Student: The target is a Rid family hydrolase from Burkholderiales: GGGRACCSSPARSASAPTGPCPETVEEQIDLAFQRLGAILQAAGLGFEDLVELVSYHVDVDKQLAAFREIKDRYIRADAPAWTILGVAALARPTLFVEIKAVAATRAA

The starting binder is an 80-residue minibinder: MGKVLVVPADDEEEAERQIREAFEEEKKELEEAGASEEVLRAFEETSNRSLRAILELIREARREGSPTVKIVIVLLQFIQ

Computed backbone of the complex, before any changes:
Amino acid sequence: GGGRACCSSPARSASAPTGPCPETVEEQIDLAFQRLGAILQAAGLGFEDLVELVSYHVDVDKQLAAFREIKDRYIRADAPAWTILGVAALARPTLFVEIKAVAATRAA
Amino acid sequence: MGKVLVVPADDEEEAERQIREAFEEEKKELEEAGASEEVLRAFEETSNRSLRAILELIREARREGSPTVKIVIVLLQFIQ
Repeated sequence: GGGRACCSSPARSASAPTGPCPETVEEQIDLAFQRLGAILQAAGLGFEDLVELVSYHVDVDKQLAAFREIKDRYIRADAPAWTILGVAALARPTLFVEIKAVAATRAA
Repeated sequence: MGKVLVVPADDEEEAERQIREAFEEEKKELEEAGASEEVLRAFEETSNRSLRAILELIREARREGSPTVKIVIVLLQFIQ
């Protein structure tokens, strides 16, 4: 298929959609930021409207560098306050990162 | 999953009430998903910080004549 189609991206297709599901932690983090961007855009906002980002990490020392690198591709330095919390566990044993984001902007 | 709300810029007390209600609903979702007391406490503390930032934006909106402020709250989970 076309080289940039994927299972979660509705915006492109010159052929039947095929795409890899995320295999790595880094790919899953990147997908989460893509989804955050899509949610913001659907509401008429962008990443520049973020007022807070909170991330909860299992084994924070092992994943934080990758998380920061990927976050910085989407969110400029000096953007929202970012609160990082290392936790022993999240709601399910297979979860290792959870994100809360809050955005706000003036509207008509 | 995201929650979208639109609050009045000319009634700060009502805006604050709606924002707090939205955060309480999100906190309830975290509780039902099994979030620890540590996570819930951090959620509340960071939500209070977010509220203060939003109230400043509401005051700016009122001064500029913008009638409302739109707020989006997003909770995302990563699955292994």

Where do they meet?

Tutor: The binder's second strand pairs with target A101 to A107, beside the target's helical L36, I39 and A43. Its second helix lies across target E52, V54, K100 and R106, and its tail reaches target V97. All structures and binding outcomes here are computational estimates, with nothing measured.

Student: What do the binder swaps I54→F, V72→R and V74→Y do?

Tutor: They are predicted to weaken binding greatly, and no reliable pose emerges. Both strand valines originally nestle against the target's helix, so larger side chains may not fit.

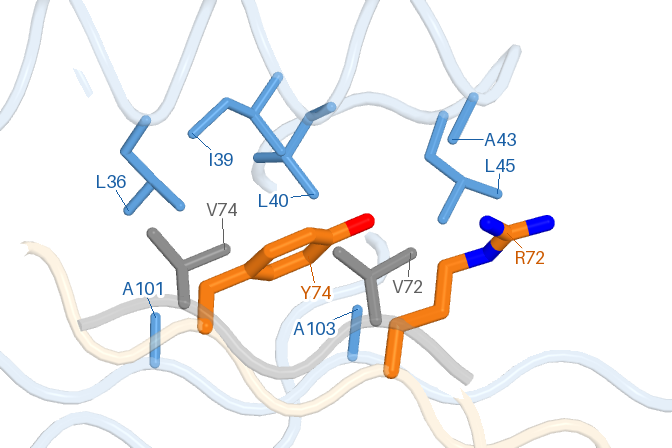
V74→Y and V72→R near target L36, I39 and L40, with old side chains gray, new ones orange and target residues blue. Here and below, any dashes link polar atoms that lie close in one sampled model; the text goes by what most predictions agree on, which may be fewer bonds.

Student: And I73→L, Q77→V and F78→L?

Tutor: Predicted binding is essentially unchanged, so the starting design remains the incumbent. V77 trades hydrogen bonds to target R92 and E98 for packing on A32 and I99, while L78 shifts toward target L31. Gains and losses may cancel.

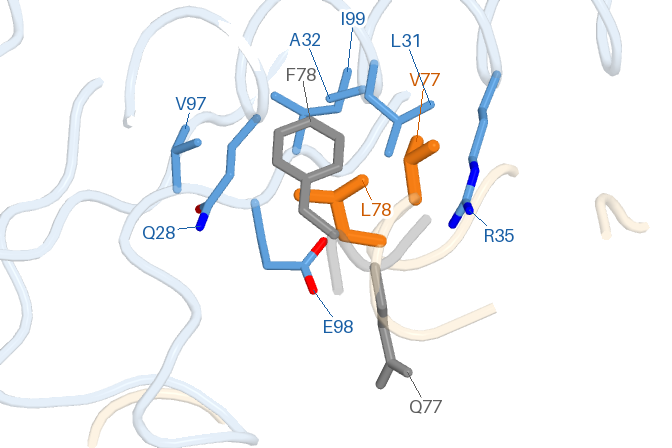
F78→L and Q77→V near target L31, A32 and I99, with the old binder overlaid on the new pose.

Student: What about F43→W, S47→A and K70→E?

Tutor: This design is predicted to destabilize the complex severely. Positions 43 and 47 both let go of target K100. E70 keeps the strand pairing but loses lysine's packing on target A43 and L45 and its hydrogen bond to A43's backbone.

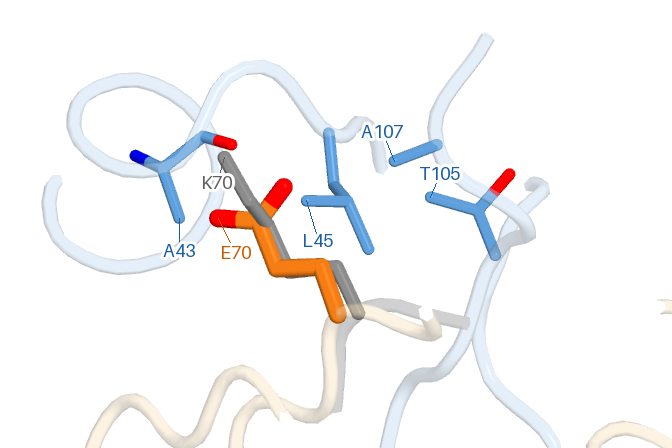
K70→E beside target A43, L45 and T105.

Student: Suppose K70→E comes with F43→L and F78→G?

Tutor: That is predicted to weaken binding. L43 still packs on target K100, but E70 again loses A43 and L45, and glycine has no side chain to replace phenylalanine against target I29, A32 and I99.

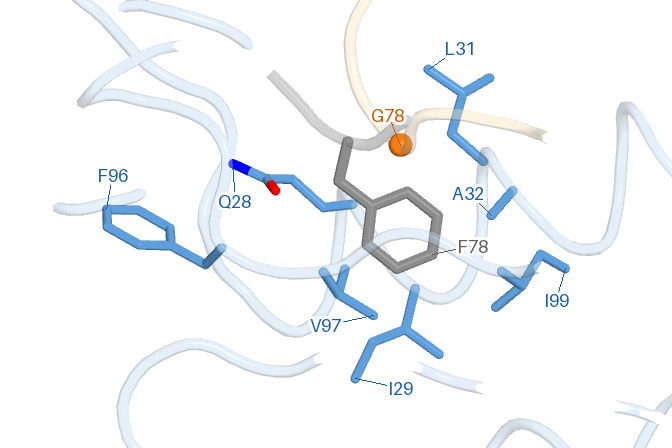
F78→G near target I29, A32 and I99.

Student: How do S66→E, P67→F and Q77→R fare?

Tutor: They are predicted to destabilize the complex. E66 gains packing on target R106, but F67 finds no lasting partner, and R77 lacks glutamine's hydrogen bonds to target R92 and E98.

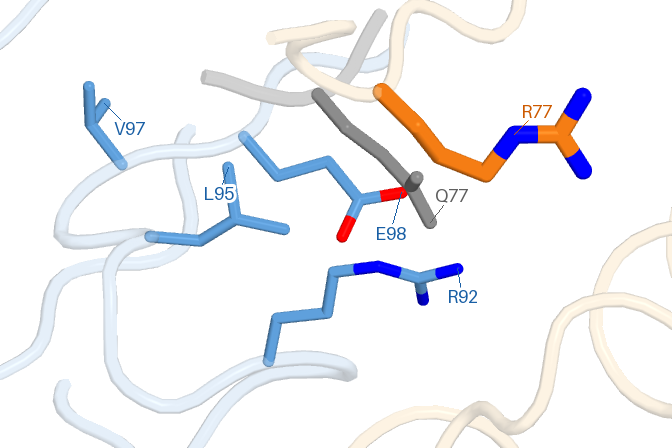
Q77→R beside target R92 and E98.

Student: And S50→G, L75→W and F78→Y?

Tutor: Binding is predicted to weaken. G50 forfeits hydrogen bonds to target E52 and packing on V102, and Y78 loses target F67 and I99. That may outweigh W75's added contacts with target Y56 and E98.

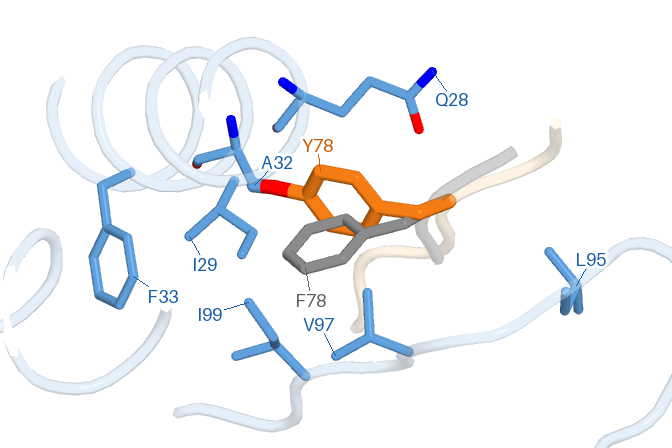
F78→Y near target I29, A32 and V97.

Student: What happens with M1→I, I54→M and L57→V?

Tutor: The prediction is a less stable complex. M54 gains packing on target V102, but valine at 57, shorter than leucine, keeps only target A104 and misses T105 and R106.

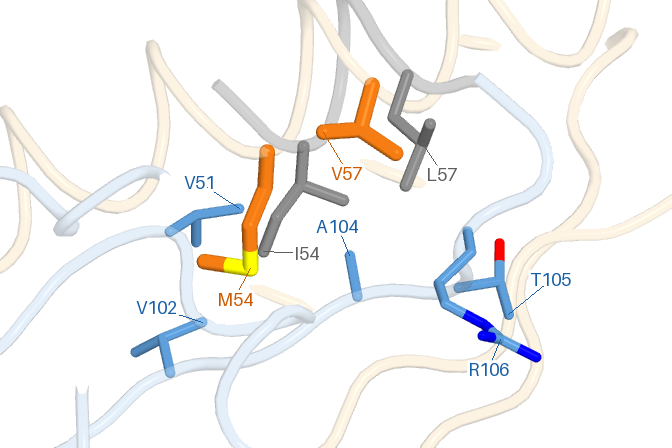
L57→V and I54→M near target V102, A104 and R106.

Student: And F23→V, S66→G and V72→Y?

Tutor: Together they are predicted to weaken binding drastically, leaving no trustworthy pose. Tyrosine may crowd target L40 and L45, or valine may fall short of F23's partner, target V102. Neither is tested alone.

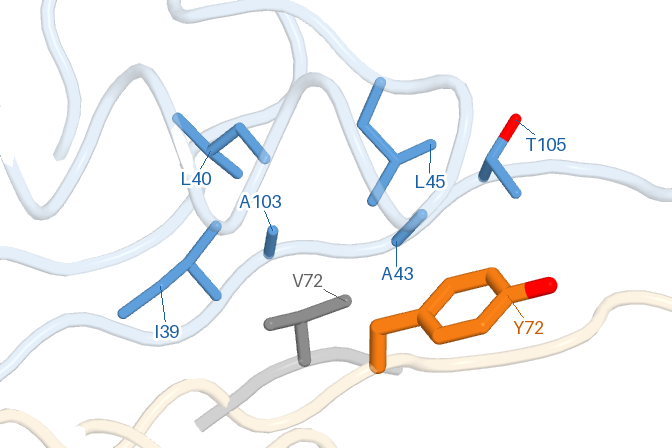
V72→Y beside target L40, A43 and L45.

Student: What of A53→K, E64→D and F78→L?

Tutor: This design is predicted to strengthen binding and becomes the incumbent. Where alanine only grazes target V51, K53 packs on it, hydrogen-bonds to its backbone and forms a salt bridge with target E52. D64 keeps the salt bridge to target R106. L78 retains most of phenylalanine's packing and adds backbone pairing with target F96. The swaps arrive together, so they share the credit.

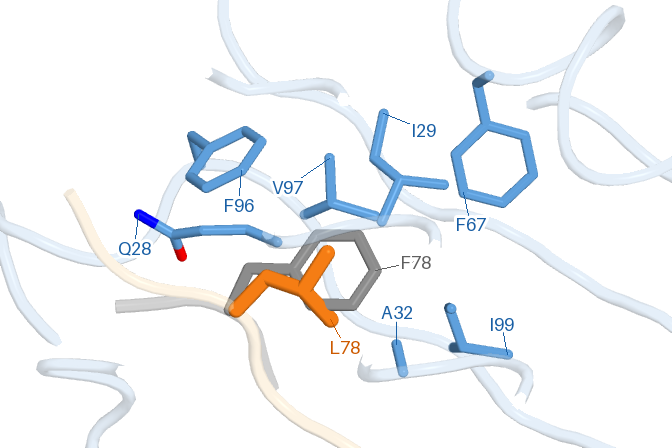
F78→L near target I29, F96 and V97.

Student: From that incumbent, what about L30→V, I54→V and I71→L?

Tutor: They are predicted to destabilize the complex. All three original residues only brush the target, and L71 actually gains packing on target A104. Some packing fades elsewhere, but the contacts offer no clear explanation.

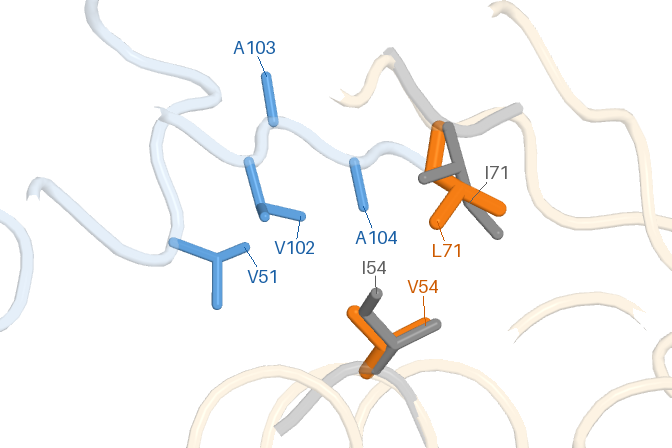
I71→L and I54→V near target V102 and A104.

Student: And F43→A, R49→A and I54→V?

Tutor: Weaker binding is predicted. A43 on the binder hardly reaches target K100, where phenylalanine packs. Removing R49 costs a salt bridge to target E52 and a hydrogen bond to T83, so both alanines probably give up useful reach.

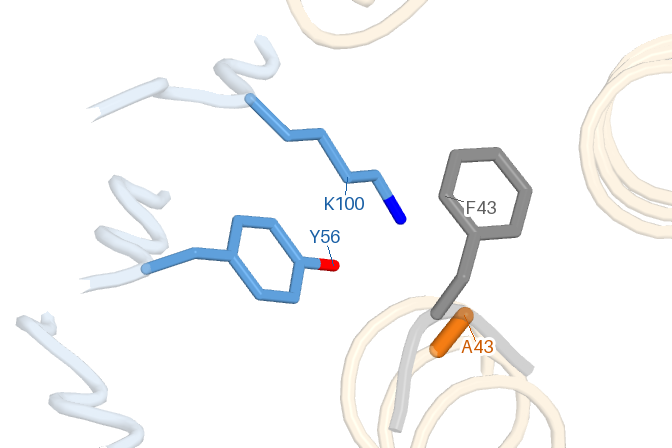
F43→A beside target Y56 and K100.

Student: What do I71→V, V74→T and L75→K do?

Tutor: They are predicted to stabilize the complex, making this the incumbent. Threonine is shaped like valine but carries a hydroxyl: T74 keeps the packing on target I39 and adds a hydrogen bond to A101's backbone, which plausibly helps. V71 remains marginal and K75 leaves target K100. That lysine exchanges hydrogen bonds with binder T46 and S47 for a salt bridge with binder E26.

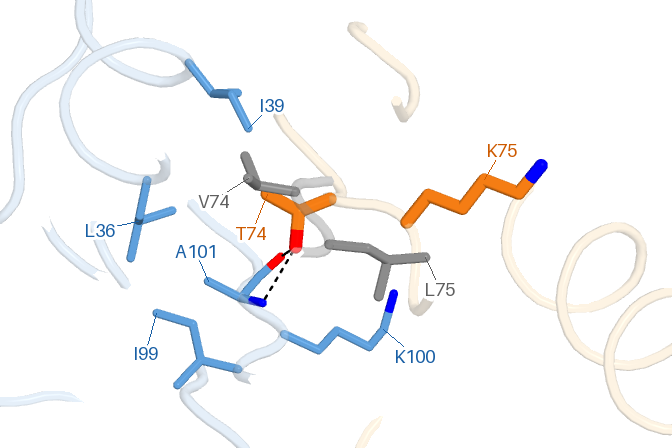
V74→T and L75→K near target I39, K100 and A101.

Student: Carrying those forward, what about R49→W, V69→Y and V72→F?

Tutor: The design is predicted to weaken binding sharply. Both new strand rings add packing, F72 against target I39, L40 and A43. However, W49 loses arginine's polar links to target E52 and T83, and binder K53 and L57 lose contacts too. The added bulk may unseat the helix.

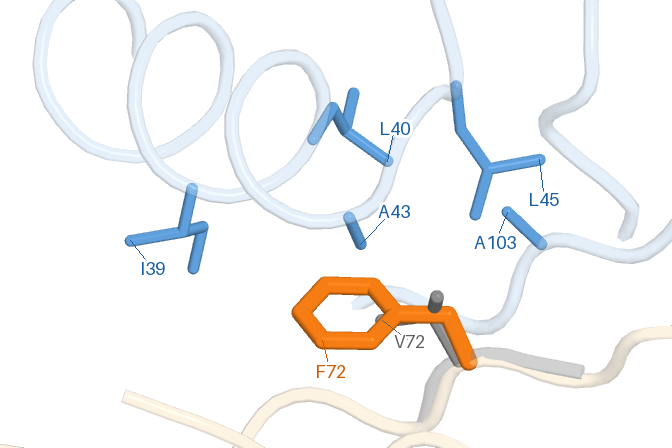
V72→F among target I39, L40, A43 and L45.

Student: And E26→Q, V39→I and Q77→I?

Tutor: Predicted binding holds about level, and the incumbent stays. Q26 loses the salt bridge to target K100, and binder I39 remains peripheral. I77 gains packing on target A32, L36 and I99, perhaps compensating.

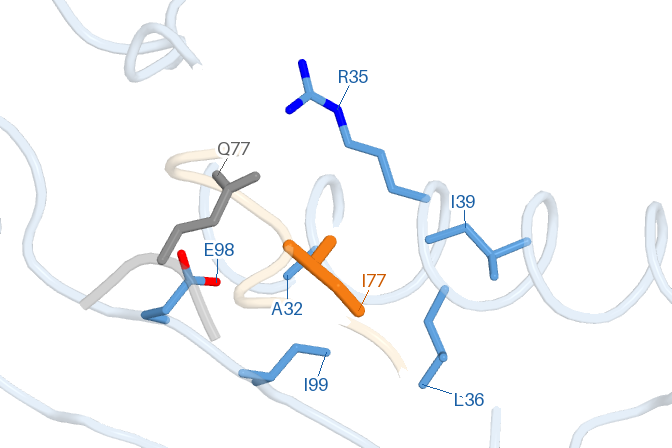
Q77→I near target A32, L36 and I99, with the old binder overlaid on the new pose.

Student: How about T68→S, V69→S and Q77→H?

Tutor: These are predicted to destabilize the complex greatly. Position 68 loses its backbone pairing with target A107, and 77 its backbone hydrogen bond to target E98. Serine favors strands less than threonine or valine, so the binder's strand may fray.

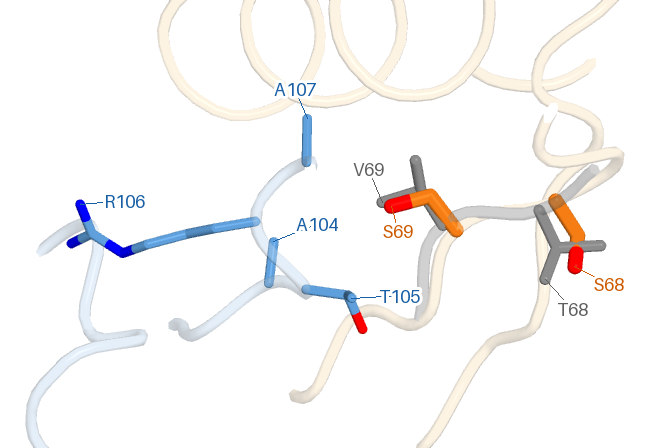
T68→S and V69→S alongside target A104 to A107.

Student: And L57→Q, K70→H and T74→D?

Tutor: They are predicted to weaken binding. Q57 hydrogen-bonds to target A104 but loses T105 and R106, and H70 loses target A43 and L45. D74 gains a salt bridge to target R35 but gives up threonine's packing on I39 and side-chain bond to A101.

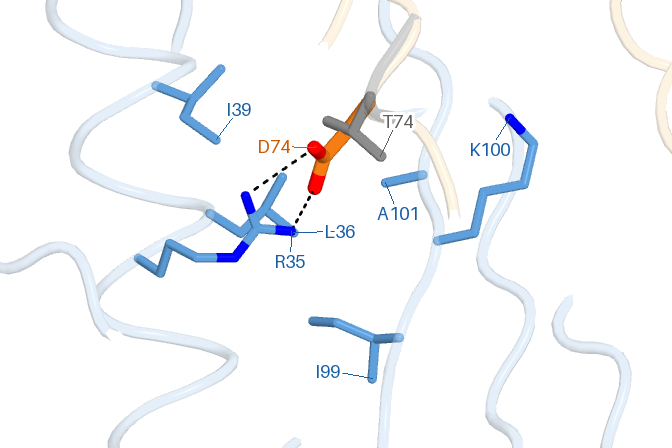
T74→D near target R35, I39 and A101.

Student: Which design is best overall?

Tutor: The one carrying A53→K, E64→D, I71→V, V74→T, L75→K and F78→L. It is predicted to bind far more strongly than the start, with a confidently modelled interface: MGKVLVVPADDEEEAERQIREAFEEEKKELEEAGASEEVLRAFEETSNRSLRKILELIREARRDGSPTVKVVITKLQLIQ

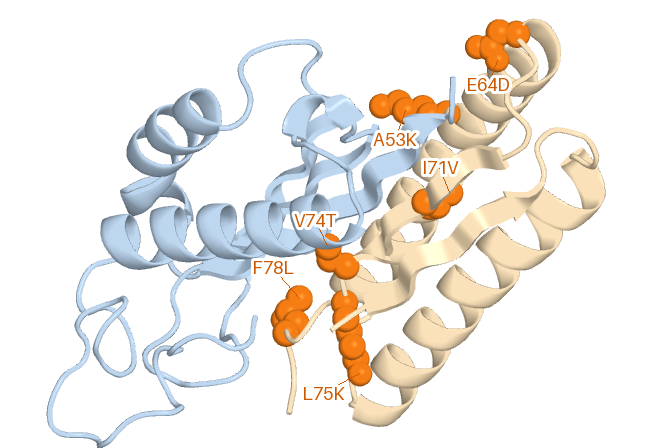
The final complex, with the target pale blue, the binder pale orange and side chains that differ from the start as orange spheres.

Student: What does this target want from a binder?

Tutor: The predictions favor an intact strand at binder positions 68 to 74, paired with target A101 to A107. It carries lysine at 70 for target A43 and L45, compact valine at 72, and threonine at 74 for target I39 and A101.

On the helix, they favor F43 against target K100, R49, S50 and K53 around target E52, leucine at 57, and acidic residues at 60 and 64 for target R106. Leucine suits 78, though the tail's pose varies and it ends up against target Y56 and L90.

They disfavor bulky residues at 72, glutamate or histidine at 70, serines at 68 and 69, and trimming 43, 49, 50 or 57. Since every design combines swaps, each single-position preference remains an inference.